# Designing a minibinder for phosphoglycerate mutase

The target is phosphoglycerate mutase from Flavobacterium.

Target sequence: MKQIYLIFSLFLITSLYSQEATTTIYLIRHAEKADNSKDPELSAAGTTRAQKWAKYFKAKPIDYFFVTQYQITALTAWPIAEAQDKHLFETYDPTLPLMGLANKYRGKTLLITGHSNTIPAAINELLGSEVYTDIPETEFGNLYIITITGAKISHTRIKP

Starting binder sequence: MSEEDRRRVDELMEEIAEELEERVGENVDRLSFSERKRIHFEVLEPRLKGASEEIKDRIYIRIQLELPAFKKVDLKEIRRRLR

In silico complex, binder last:
């Protein structure tokens, strides 16, 4: 009788661990640029916004940071990553489906820093419908929050 | 950052990138702690000593963005582990 209870307990524990993991994806546009050069730096306003993002995410642990090849995305994310004692970015291809990243990093929390057109397009592709428009050139501070648990996808956009 | 600082970052990055590409090559997926430590003391520290933290951080960022062998390599970690 004791071994039957132990076997049942082990089965219950393994059943609990087989529950679907939730993947969280935060997406932000890079902060204000200093100029219209090919690979611009942050403006003073952009630097202030990056610090504001760092404060926002301080109590929200991020497992992985994704940026594009343009330095402004890394510069925007750097204060966030520094506040969490992380200094490793991965470049991502904004033309590839977000579900690919979500599957590769299943159960993790991701921050994607990208561009005004590619972020809404990637979310819309994931959702299968045109939910979000391109971000206006002068609009900054939007946070897109995506969660994926199995087949269930939630999404929201806030300005914290 | 000032235009002077930007030019200094460009100059430092050119020197550092050349040295890193000679030492590491193209076939490295990961660098061990010992290899990153060697890079820190032989390549980064001699060239970045005396530079502001802003300039140093810009170099770390550019290495990860511009050098294929270093896209997944945290070279700033060495400074943390050596404290």
């Amino acid at each position: 009788m004791k071994q039957i209870y132990l076997i049942f307990s082990l089965f219950l524990i393994t059943s609990l661990y087989s529950q679907e993991a939730t993947t969280t994806i935060y997406l932000i546009r890079h902060a204000e640029k200093a100029d219209n050069s090919k690979d611009p730096e942050l403006s003073a306003a952009g630097t202030t916004r990056a610090q504001k993002w760092a404060k926002y995410f301080k109590a929200k642990p991020i497992d992985y940071f994704f940026v594009t090849q343009y330095q402004i995305t890394a510069l925007t994310a750097w204060p966030i990553a520094e506040a969490q004692d992380k200094h490793l970015f991965e470049t991502y291809d904004p033309t590839l489906p977000l579900m690919g990243l979500a599957n590769k990093y299943r159960g993790k929390t991701l921050l994607i820093t990208g561009h005004s057109n590619t972020i809404p397009a990637a979310i819309n592709e994931l959702l299968g419908s045109e939910v979000y428009t391109d971000i206006p050139e002068t609009e900054f501070g939007n946070l897109y929050i995506i969660t994926i648990t199995g087949a269930k996808i939630s999404h929201t956009r806030i300005k914290p | 950052m000032s235009e002077e600082d930007r030019r200094r970052v460009d100059e430092l990055m050119e020197e550092i990138a050349e040295e890193l590409e000679e030492r590491v090559g193209e076939n490295v997926d990961r660098l061990s702690f010992s290899e990153r430590k060697r890079i820190h003391f032989e390549v980064l520290e001699p060239r970045l000593k005396g530079a502001s933290e802003e300039i140093k951080d810009r170099i770390y960022i550019r290495i990860q963005l511009e050098l294929p062998a270093f896209k997944k390599v945290d070279l700033k970690e060495i400074r943390r582990r050596l404290r």

All structures here are modelled, and every effect on binding is computed from them, not measured.

## Helix 3 and its surroundings

What happens when the starting binder, the first reference, takes R6Q in helix 1 and D57L and L65M in helix 3?

Prediction: Computed affinity decreases sharply, and the reference stays. Originally, binder Arg6 forms a salt bridge with target Glu41, Asp57 hydrogen-bonds to and rests against target Trp78, and Leu65 lies against target Gln71 and Ala74. The replacements remove a positive charge and a hydrogen-bond acceptor and add a more flexible side chain. The design cannot be placed reliably on the target, and the loss cannot be assigned to one change.

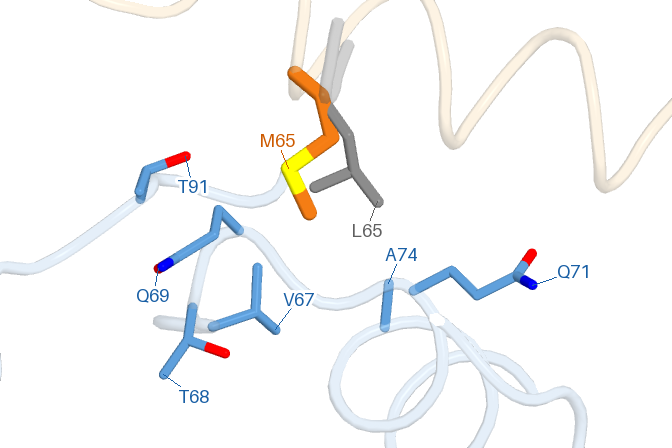
L65M near target Gln71 and Ala74, with the old side chain gray, the new one orange and target residues blue. The close-ups each come from a single predicted structure, whose polar contacts are dashed; the description keeps to bonds found in a majority of the models.

How does Q64S in helix 3 combine with K72I and V73I in the following loop?

Prediction: The design performs about equally in silico and is not kept. Binder Gln64 hydrogen-bonds to the backbone of target His87 and Phe89, which the shorter serine only grazes. Both isoleucines, however, make backbone hydrogen bonds with target His87, and the like-charge pairing of binder Lys72 with target Lys104 disappears. Helix 4 contacts also shift, so gains and losses may cancel.

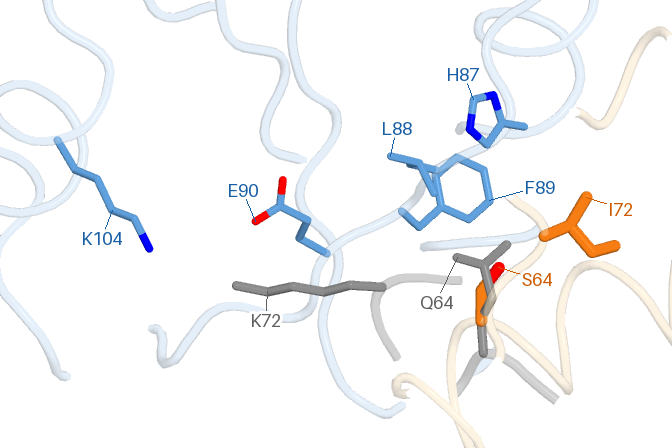
Q64S and K72I beside target His87, Leu88, Phe89 and Lys104.

What follows from R6E in helix 1 and R80W in helix 4?

Prediction: The pair is computed to be strongly unfavorable and is dropped. Binder Arg6 and Arg80 form salt bridges with target Glu41 and Asp85, respectively. No dependable complex emerges, but glutamate would plausibly repel the first acid, and tryptophan offers no charge to the second.

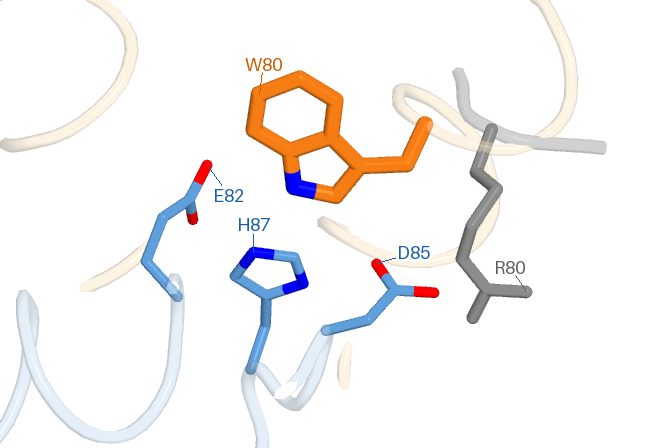
R80W laid onto the reference pose, near target Glu82, Asp85 and His87.

And Q64N in helix 3 with R80Y in helix 4?

Prediction: This design is less likely to bind, by the model, and the reference stands. Asparagine keeps the amide of binder Gln64 but may be too short to reach the target backbone, while tyrosine cannot form the salt bridge to target Asp85. Both explanations are tentative because the binding geometry is uncertain.

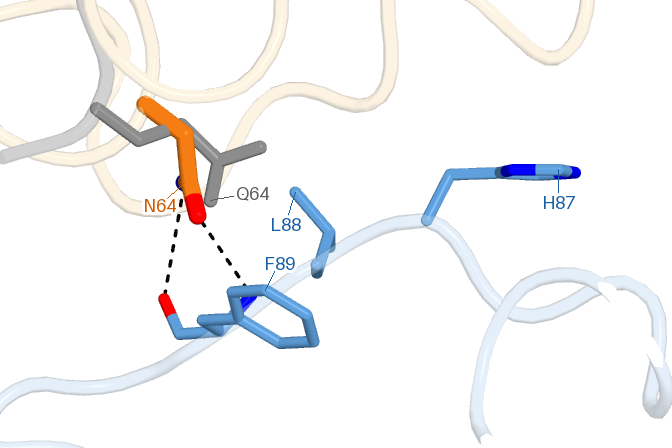
Q64N beside target His87, Leu88 and Phe89.

What do R7K in helix 1 and I78L in helix 4 do?

Prediction: The design outperforms the start in silico and becomes the reference. Neither position touches the target steadily, before or after, although neighboring binder Arg6 gains packing against target Glu41. These conservative replacements may adjust how the helices sit, but the contacts do not clearly explain the gain.

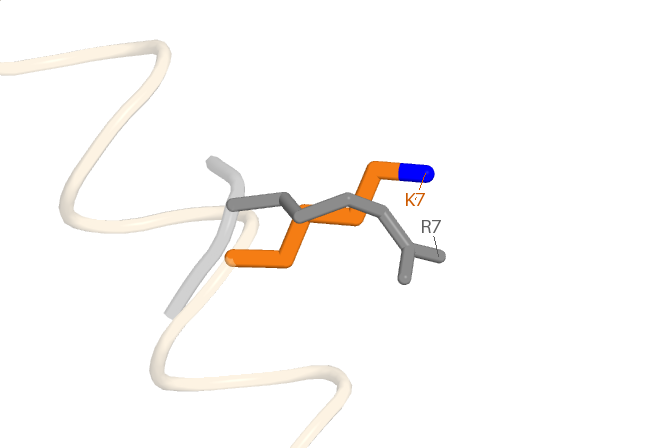
R7K, with no target residue close enough to draw.

How does the binder respond to R58F and Q64Y in helix 3, plus E77K in helix 4?

Prediction: It is far inferior by the score, and none is retained. Binder Arg58 pairs with target Glu41 and lies against target Leu75, whereas binder Glu77 only brushes target His87. Phenylalanine forfeits the charge pairing, and a bulky tyrosine may disrupt the hydrogen bonds from position 64 to the target backbone. The model settles on no trustworthy arrangement.

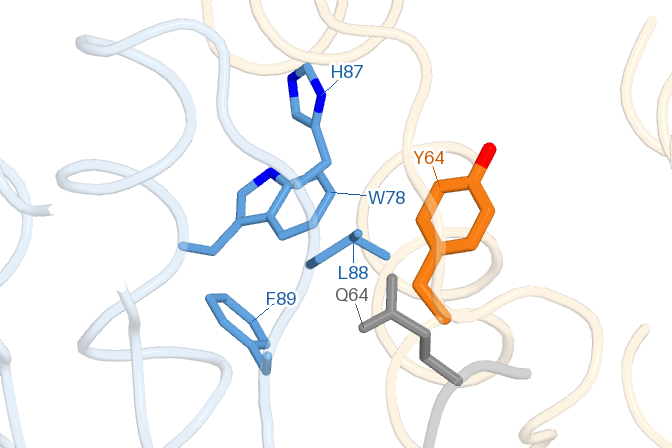
Q64Y laid onto the reference pose, among target Trp78, His87, Leu88 and Phe89.

What is the effect of L65H alone, in helix 3?

Prediction: Modelled affinity decreases steeply, so leucine stays. Binder Leu65 rests against target Gln71, and with histidine there the complex is no longer well defined. Because this replacement is isolated, it suggests that the site suits an aliphatic side chain much better than a polar ring, which is costly to bury without hydrogen-bond partners.

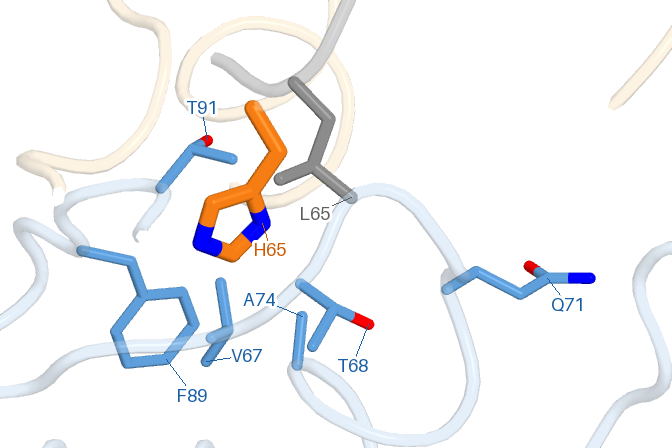
L65H laid onto the reference pose, near target Val67, Gln71, Ala74 and Phe89.

What about I61R and Q64I in helix 3, with E77M in helix 4?

Prediction: The design greatly underperforms in silico and is set aside. Binder Ile61 covers target Trp78 with a nonpolar surface that a long, charged arginine may match poorly. Isoleucine at 64 cannot make side-chain hydrogen bonds, while position 77 has only a faint contact to lose. With no reliable placement, the individual effects remain unresolved.

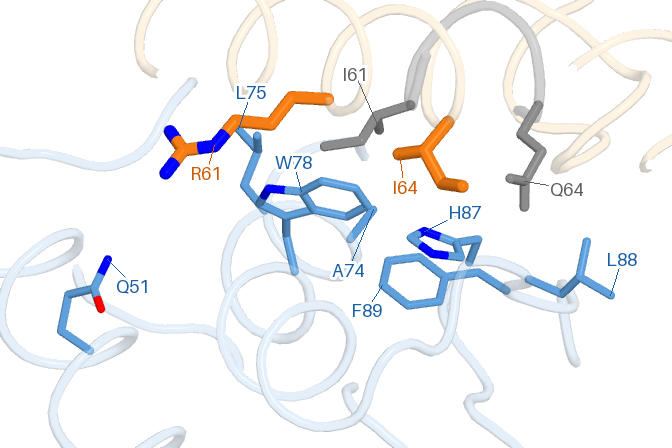
Q64I and I61R near target Leu75, Trp78, His87 and Phe89.

## The loop and helix 4

How do H40A in helix 2 and the loop replacements A51L and K72Y fare?

Prediction: Together they are computed to be favorable, and all enter the reference. Binder Lys72 hardly reaches target Leu88, but the tyrosine ring settles against it. Binder Lys71 gains a hydrogen bond to the backbone of target Phe89 and a salt bridge with target Glu90, and binder Tyr60 gains packing with target Trp78. Some contacts are lost, including the salt bridge from binder Lys76 to target Glu82. Positions 40 and 51 have no lasting target contact. A better-seated loop is plausible, but no single replacement can take the credit.

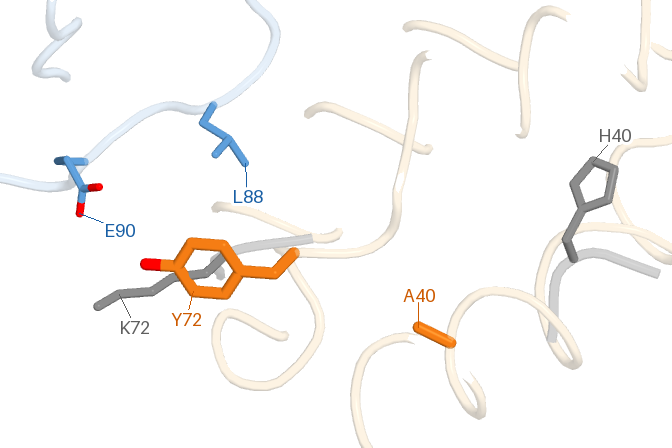
K72Y and H40A, with target Leu88 and Glu90.

What does L75I in helix 4 change?

Prediction: Expected affinity increases, and this design becomes the reference. Both isomers lie against target His87, but binder Lys76 now does so too. Isoleucine branches closer to the backbone, which may help this end of the helix fit around the histidine ring.

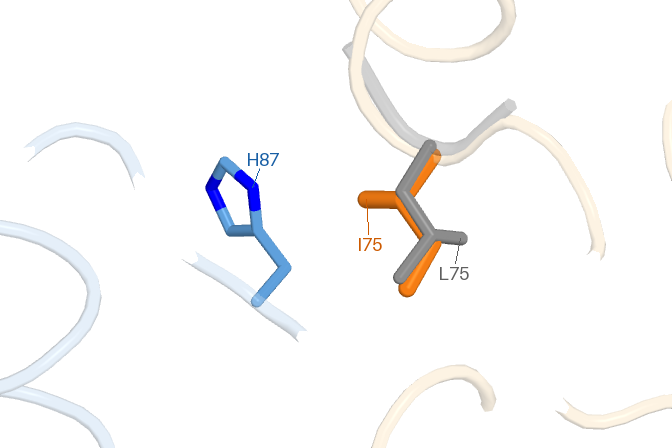
L75I beside target His87.

What if that position takes I75N, alongside R6H in helix 1?

Prediction: The design is much less likely to bind, by the model, and is discarded. Binder His6 keeps the packing with target Glu41 and adds a hydrogen bond, but Asn75 loses steady contact with target His87. Binder Tyr60, Lys71 and Lys76 also lose packing with target Trp78, Leu88 and Asp85, respectively. This suggests that position 75 needs nonpolar bulk, although R6H may contribute to the loss.

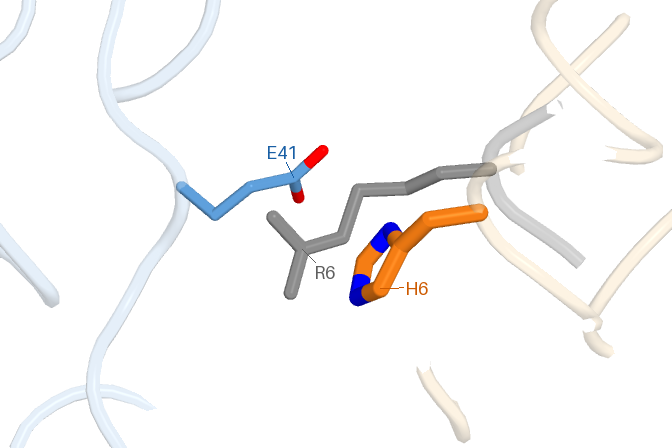
R6H beside target Glu41.

## Outlying positions and the interface rim

How does E3S, near the start of helix 1, compare?

Prediction: Computed affinity is essentially unchanged, and the reference keeps Glu3. Neither side chain engages the target steadily, so the charge here seems to matter little.

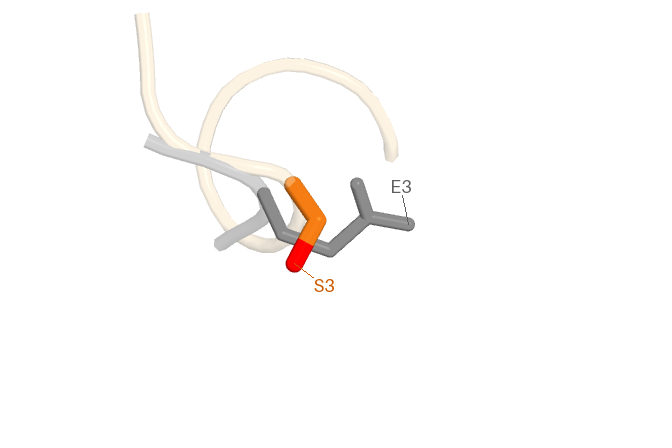
E3S, with no target residue near enough to show.

What comes of F33D and R47H in helix 2, with A69G in the loop after helix 3?

Prediction: The design is inferior by the score and is not carried forward. None of these positions has a persistent target contact in either form. Yet binder Lys71 loses its hydrogen bond to target Phe89, and binder Tyr72 and Lys76 lose packing with target Leu88 and His87. The effect appears indirect: glycine may loosen the loop, or the helix 2 replacements may disturb the fold.

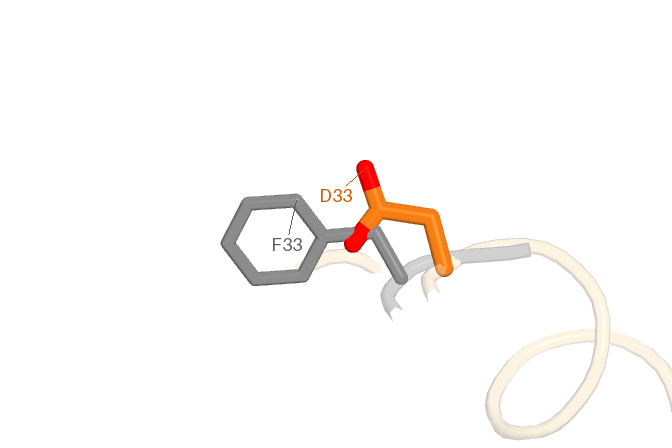
F33D, with no target residue within drawing distance.

What does the loop replacement Y72V do by itself?

Prediction: It is computed to be roughly neutral, and tyrosine stays. Valine gives up the contact with target Leu88, as does binder Lys71. Binder Asp57 loses its hydrogen bond to target Trp78 but escapes the like charge of target Glu82, and binder Tyr60 gains packing and a hydrogen bond with target His87. The ring at 72 thus seems dispensable, perhaps because other contacts compensate.

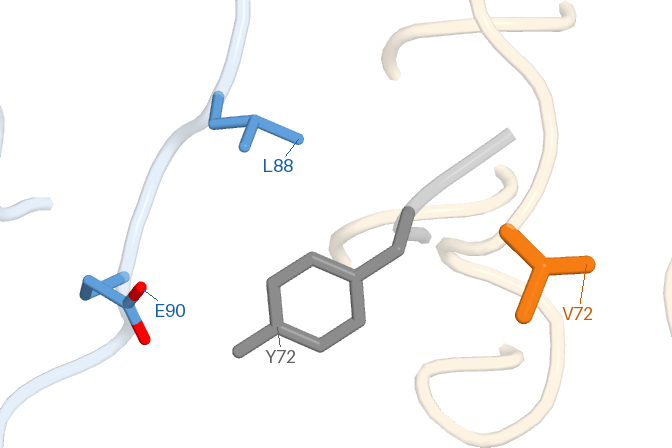
Y72V near target Leu88 and Glu90.

What results from R6K in helix 1 and K71R in the loop?

Prediction: The design underperforms in silico, leaving the reference unchanged. Binder Lys6 still rests against target Glu41, and Arg71 preserves the contacts with target Leu88, Phe89 and Glu90. Both charges are also conserved, so the contacts do not explain the decline.

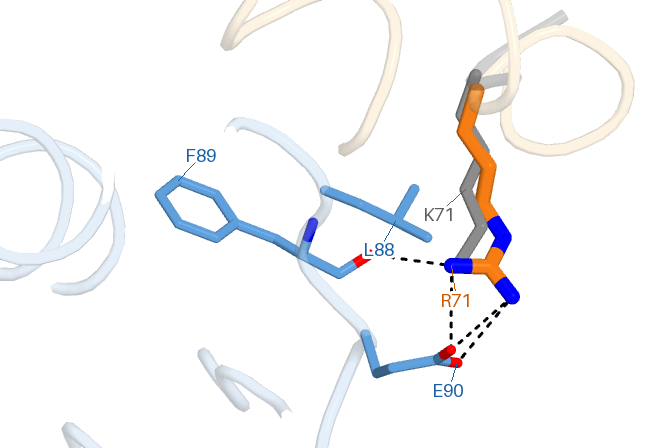
K71R beside target Leu88, Phe89 and Glu90.

## The whole interface

The best design carries R7K, H40A, A51L, K72Y, L75I and I78L. It far outperforms the start in silico, and its interface is modelled with confidence.

Final binder sequence: MSEEDRKRVDELMEEIAEELEERVGENVDRLSFSERKRIAFEVLEPRLKGLSEEIKDRIYIRIQLELPAFKYVDIKELRRRLR

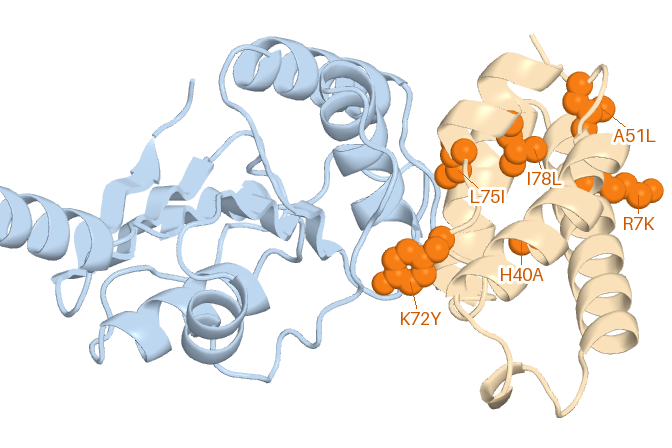
The final complex, with the target pale blue, the binder pale orange and side chains that differ from the start as orange spheres.

What does this target want from a binder?

The predictions favor a helix 3 with aliphatic side chains at its center: Leu65 against target Gln71 and Ala74, and Ile61, joined by Tyr60 and Asp57, against target Trp78. Binder Arg58 and Arg6 place positive charge near target Glu41. Binder Gln64 hydrogen-bonds to the backbone of target His87 and Phe89, although serine is tolerated alongside loop replacements.

Beyond that helix, they favor Lys71 against target Leu88, Phe89 and Glu90, and a branched, nonpolar Ile75 against target His87. Position 72 accepts tyrosine or valine. Binder Lys76 and Arg79 form salt bridges with target Asp85 and Glu82, though neither is tested by replacement.

The clearest evidence, from single replacements, supports leucine over histidine at 65 and isoleucine over leucine at 75. Less directly, the predictions argue against polar or charged residues at 61 and 75, against removing the arginines that face target acids, and against assuming that positions outside the interface can change freely.